The target was a RICIN domain-containing protein from an unclassified Streptomyces.

Target sequence: MGTKRCLAVPNDSTANGTQLFQWTCSNGTEQLWRLENVAGGNGDRYIVRNSNSQKCLAMPGASVEDGVQAIQWACSGDDEQVWIHDSIGRVRNLHSGKCLVVPSGSTTIGTRVIQWPCTTGDEQKWTW

Starting minibinder sequence: MNYDEFTEDSEAELRSEGYTPEQIEFFRRRRAAFRARMRAALAANGGTVEVPIVLEPFNFLPQ

Predicted starting complex, target first:
Amino acid sequence: MGTKRCLAVPNDSTANGTQLFQWTCSNGTEQLWRLENVAGGNGDRYIVRNSNSQKCLAMPGASVEDGVQAIQWACSGDDEQVWIHDSIGRVRNLHSGKCLVVPSGSTTIGTRVIQWPCTTGDEQKWTW
Amino acid sequence: MNYDEFTEDSEAELRSEGYTPEQIEFFRRRRAAFRARMRAALAANGGTVEVPIVLEPFNFLPQ
């Protein structure tokens, strides 16, 4: 229970390209995300905007590679900033088709959040 | 819209991964509840919902 981890922007950064981590869940706006449903798919596509920086969850350079860390970036509406939250809680990038993952299921604060091939592993299951 | 780029989980796929029908129904209810929350937010506050995004492994769900 006391090990809940949240997707967070470190140090209250508002900069483009700031890499994202898991962090102890708090009420801080750097860990709060405004979800906007966008057209397409089965109504499960979202733009994911950080409440502190107003920047969007994104994959850098529209990367499709495994292990690339997610960032925040000025919101564009482009496919690498559109995410699908599926029925078992995976968060899939529309552009790459890959899922947000905490490597090896780490519970360590400050572990990188990356994209990775989608599996049914618990390290890719996010509640929002 | 290109449904073939990113497929929704199917019941058959989830069963092949070892999920029971009860678990699959629980997932569907959670997603439907969130979609209802999004519809209410659209009506009330411009279509956004503010949430934490919590790494919460399914094996901790009680039912």

All structures and binding effects described here were predicted by computation, and none was measured in an experiment.

The first design carried Y3T, G47L and E50Y, and the predicted effect was negative. In the starting binder, loop residues Y3 and G47 only grazed the target, while E50, on the first strand, formed a salt bridge with target R34. The mutant could not be placed reliably on the target, so its contacts offered no explanation.

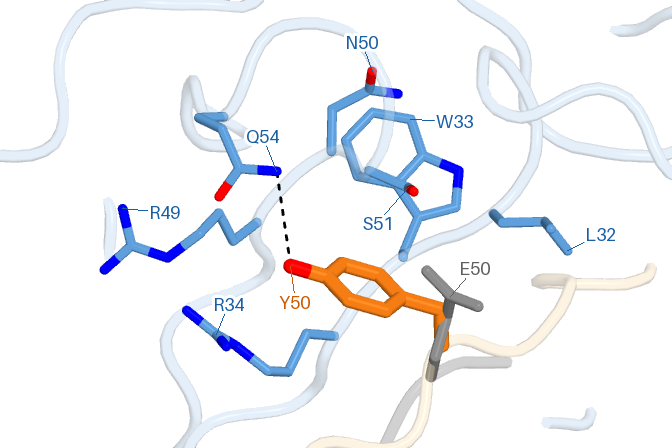
E50Y is shown near target L32, R34 and S51, with the old side chain gray, the new one orange and target residues blue. Throughout, dashed lines are the polar contacts of just the one model drawn; the text goes by what most predictions agree on, which may be fewer bonds.

M38I, G47F and T48I together had a negative predicted effect. M38, in the binder's second helix, had rested against target Y46, and T48 had brushed the strand around target L35. Again no dependable pose emerged. Both designs so far had replaced G47, suggesting that the loop needed glycine's flexibility, though neither isolated that mutation.

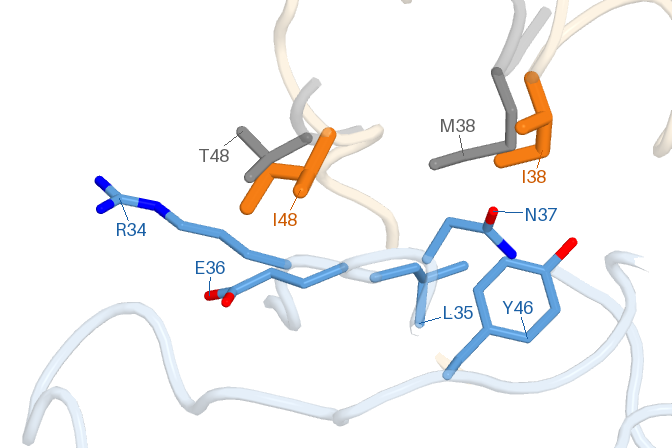
T48I and M38I appear beside target R34, L35, E36 and Y46.

For R31G, in the second helix, the predicted effect was neutral. Arginine had packed against target S87, which glycine hardly reached, so the long side chain apparently contributed little. The parent sequence stayed unchanged, as it did after any neutral or negative result.

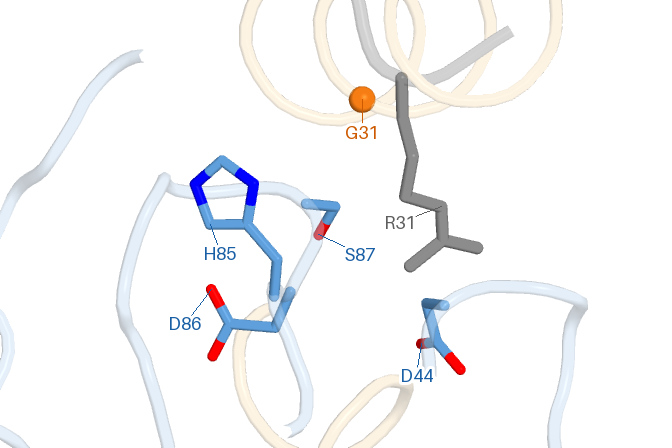
R31G is shown with target H85, D86 and S87.

Next came E17M in the first helix, also with a neutral predicted effect. Methionine kept the contact with target T120 and added target R90, but binder Y19 lost its hydrogen bond to target K125. Gains and losses may have cancelled.

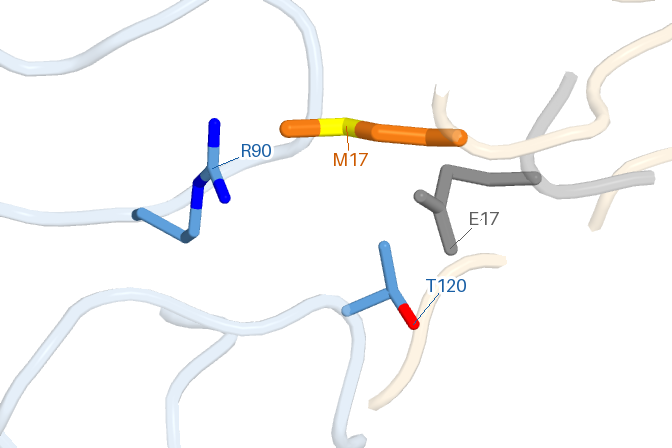
E17M lies beside target R90 and T120.

P52D, between the binder's two strands, made no appreciable difference to predicted binding. Proline had leaned on target L32, whereas aspartate lay against target C6, trading one contact for another.

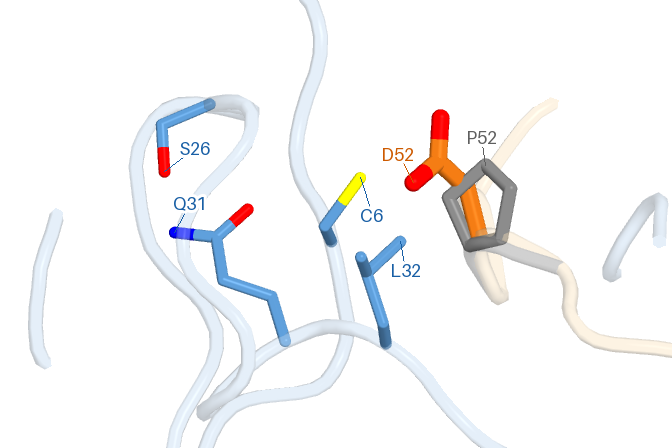
P52D appears with target C6, Q31 and L32.

Pairing M1N with P52A likewise gave a neutral predicted effect. The binder's first residue had little hold on the target in either form, and alanine only skimmed target L32 and its surroundings. The proline ring thus seemed dispensable.

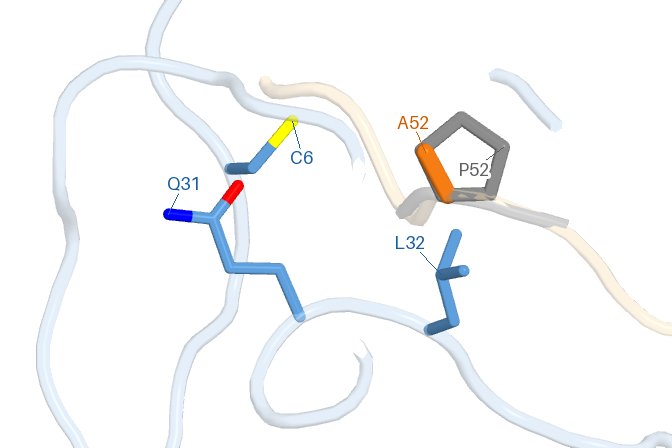
P52A is shown near target C6, Q31 and L32.

The next design combined E17N, R31W and L55F, and the predicted effect was positive. In the first helix, N17 added a hydrogen bond to target T120. In the second, W31 covered target D86 as well as S87. On the second strand, F55 kept leucine's backbone hydrogen bond to target R5 and its packing against target V102, E123 and W126, while also pressing on R5 and G105.

The broad aromatic rings plausibly filled these surfaces better, but the pose also shifted, and no single mutation could take the credit. This design became the parent sequence.

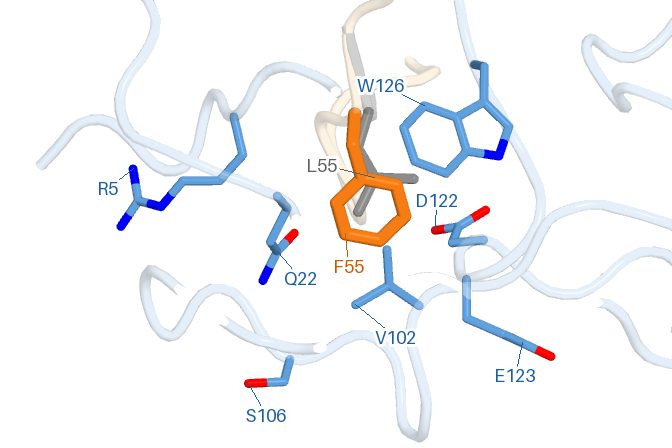
L55F sits among target R5, V102, E123 and W126.

With R30I, I53K and F55Y, the predicted effect was strongly negative. R30, in the second helix, had scarcely met the target, but I53, on the second strand, had nestled among target L7, W33, W126 and W128. Burying a charged lysine among those hydrophobic side chains would probably be costly. That remained an inference, since three residues changed and no reliable pose was found.

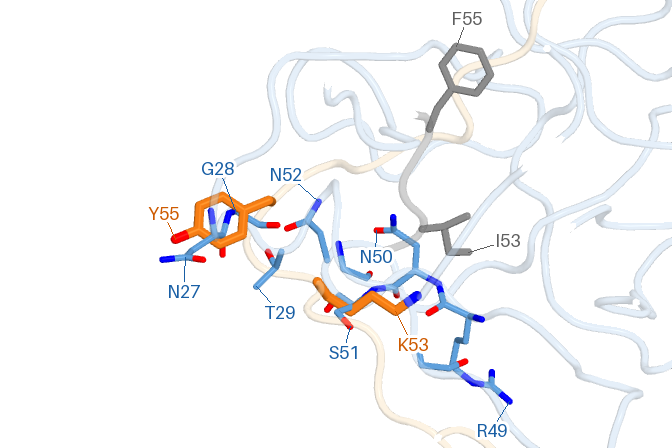
F55Y and I53K are shown with the variant overlaid on the parent's pose, alongside target residues including L32, R34 and S51.

E50Y returned alongside P52W, for a neutral predicted effect. Tyrosine replaced the salt bridge to target R34 with packing and a hydrogen bond, and tryptophan spread over target C6, Q31 and L32. Covering more surface here brought no evident benefit. The result also made E50Y a less likely cause of the first design's setback.

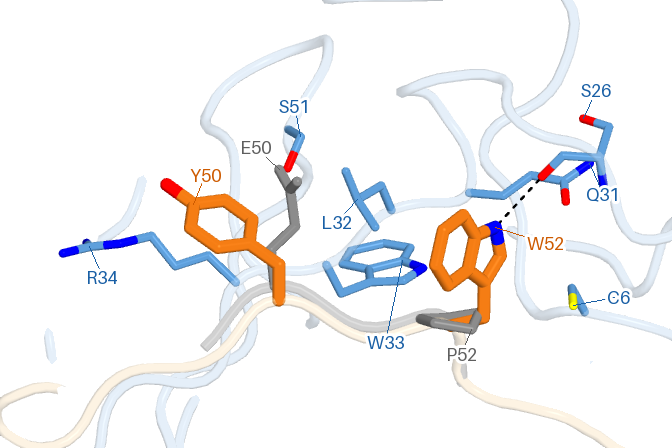
P52W and E50Y appear with target C6, Q31, L32 and R34.

On its own, F55Y had a neutral predicted effect. Tyrosine preserved the ring's contacts, reached target Q22 and hydrogen-bonded to the backbone of target G105. Because the hydroxyl was tolerated, the earlier large loss more likely involved I53K or R30I.

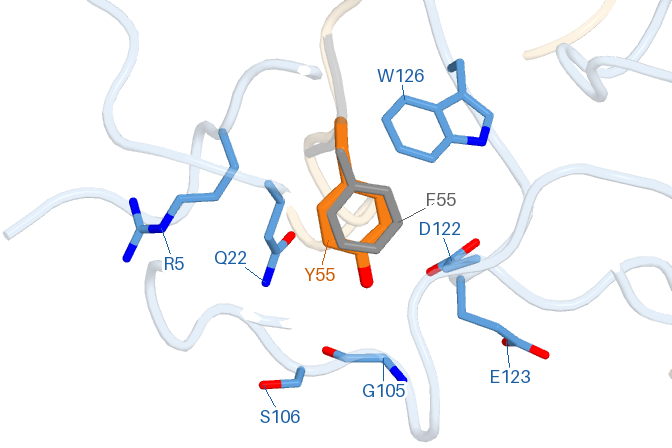
F55Y is shown among target R5, Q22, G105 and W126.

D4G and V54I together left predicted binding about the same. In the opening loop, D4 had packed against target N42 and D44, whereas glycine met D44 through a backbone hydrogen bond. On the second strand, isoleucine reproduced valine's packing against target K4 and its backbone pairing with target T127, so the extra carbon found no new partner.

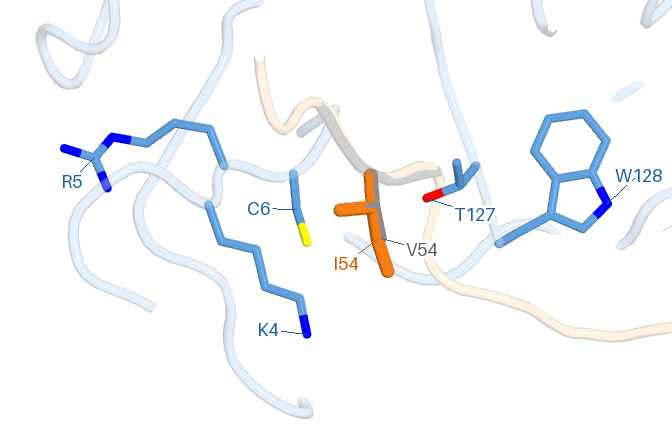
V54I lies near target K4 and T127.

The predicted effect of E50I was neutral. Isoleucine gave up the salt bridge to target R34 and the hydrogen bond to target S51, and packed against R34 instead. Arginine's side chain has a hydrocarbon stretch, which may explain why a nonpolar neighbor served equally well.

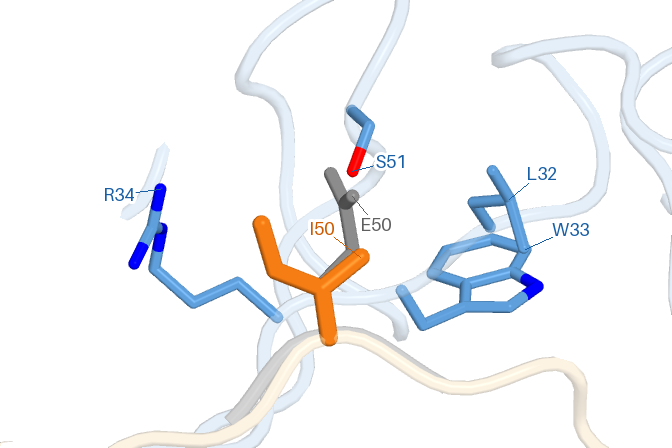
E50I appears beside target L32, R34 and S51.

F27V and F58W came next, with a positive predicted effect. In the second helix, valine retained phenylalanine's contact with target I88 but lost target K125. Position 58, in the binder's tail, had no stable contact before or after. Elsewhere, binder L42 and V54 gained packing against target Y46 and T127, respectively, but the contacts did not clearly explain the improvement. Both mutations entered the parent sequence.

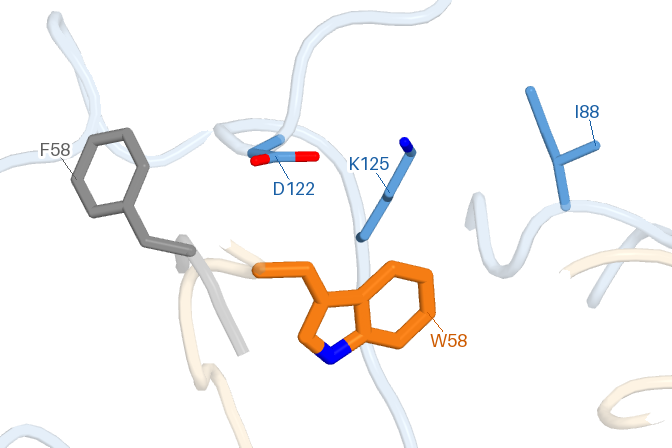
F58W is shown with target I88, D122 and K125.

When D4G was tried alone on this parent, its predicted effect was positive. Aspartate had sat close to target D44, another negative charge. Glycine kept the backbone hydrogen bond to D44 and presumably relieved the repulsion, while binder E5 gained a hydrogen bond to target N42. The same mutation had been neutral with V54I on the earlier parent, so its benefit seemed to depend on context. D4G was carried forward.

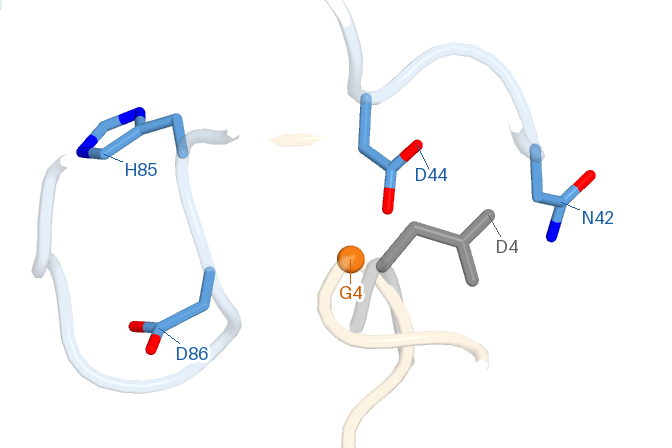
D4G appears near target N42 and D44.

T48V, on the first strand, produced a neutral predicted effect. Valine, similar in shape to threonine, lay against the same target residues, R34 and E36, suggesting that the hydroxyl mattered little.

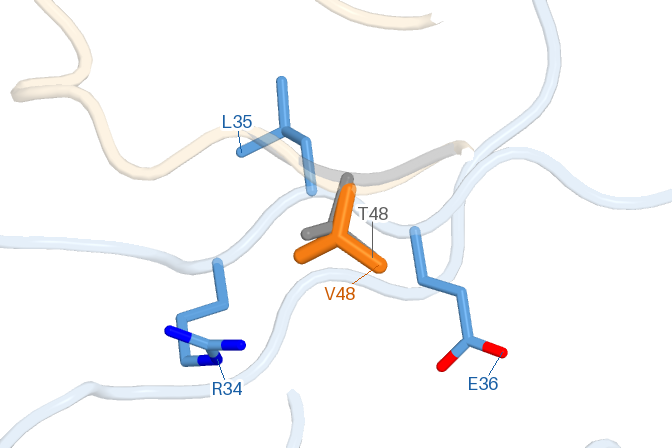
T48V lies alongside target R34, L35 and E36.

For E50L, the predicted effect was again neutral. Leucine exchanged glutamate's polar interactions for packing along target L32, W33 and R34. As with tyrosine and isoleucine, the salt bridge appeared replaceable.

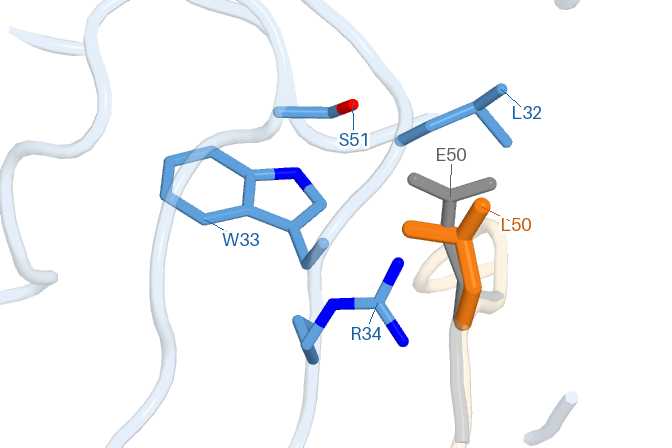
E50L is shown with target L32, W33, R34 and S51.

F34H, in the second helix, had a positive predicted effect. Phenylalanine had packed against target H85 and W128. Histidine let go of H85 but stayed against W128 and hydrogen-bonded to its backbone. A ring that could both pack and satisfy a polar group probably suited this end of the target chain, even though hydrogen bonds to target N42 and S87 were lost elsewhere. The mutation was kept.

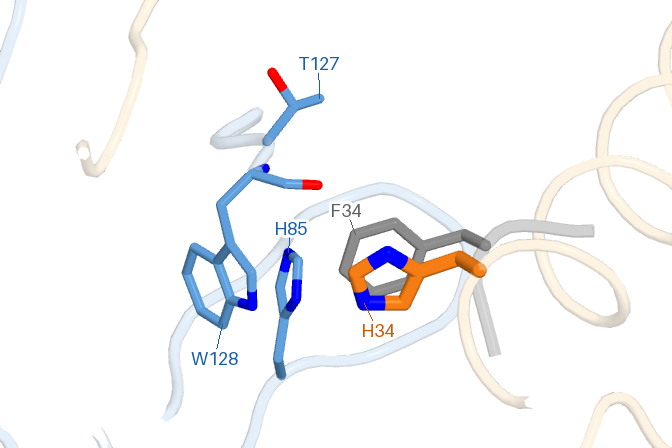
F34H sits near target H85, T127 and W128.

That design was the best overall, carrying D4G, E17N, F27V, R31W, F34H, L55F and F58W. Relative to the start, the combined predicted effect was strongly positive, and the interface was modelled with confidence.

Final sequence: MNYGEFTEDSEAELRSNGYTPEQIEFVRRRWAAHRARMRAALAANGGTVEVPIVFEPWNFLPQ

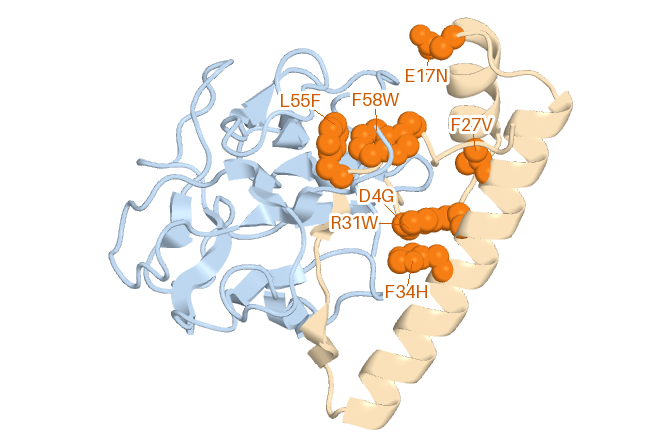
The whole final complex shows the target in pale blue and the binder in pale orange, with side chains that differ from the start as orange spheres.

What, then, did this target want from a binder? The predictions favored strands held by backbone hydrogen bonds, from binder V49, V51, I53, V54 and F55 to target L35, W33, L7, T127 and R5, respectively. They favored a hydrophobic residue at binder position 53, among the target's tryptophans, and accepted either phenylalanine or tyrosine at 55.

Away from the strands, the clearest predicted preferences were a hydrogen-bonding ring at binder position 34 and, in the later parent, glycine over aspartate at 4. Binder N17 beside target T120, W31 across target H85 to S87, the smaller V27 and the aromatic F55 and W58 were favored only as parts of combinations.

Binder positions 48, 50 and 52 tolerated substitution without predicted gain. The predictions argued against a charge at 53 and bulky replacements for G47, although both warnings came from designs with several mutations.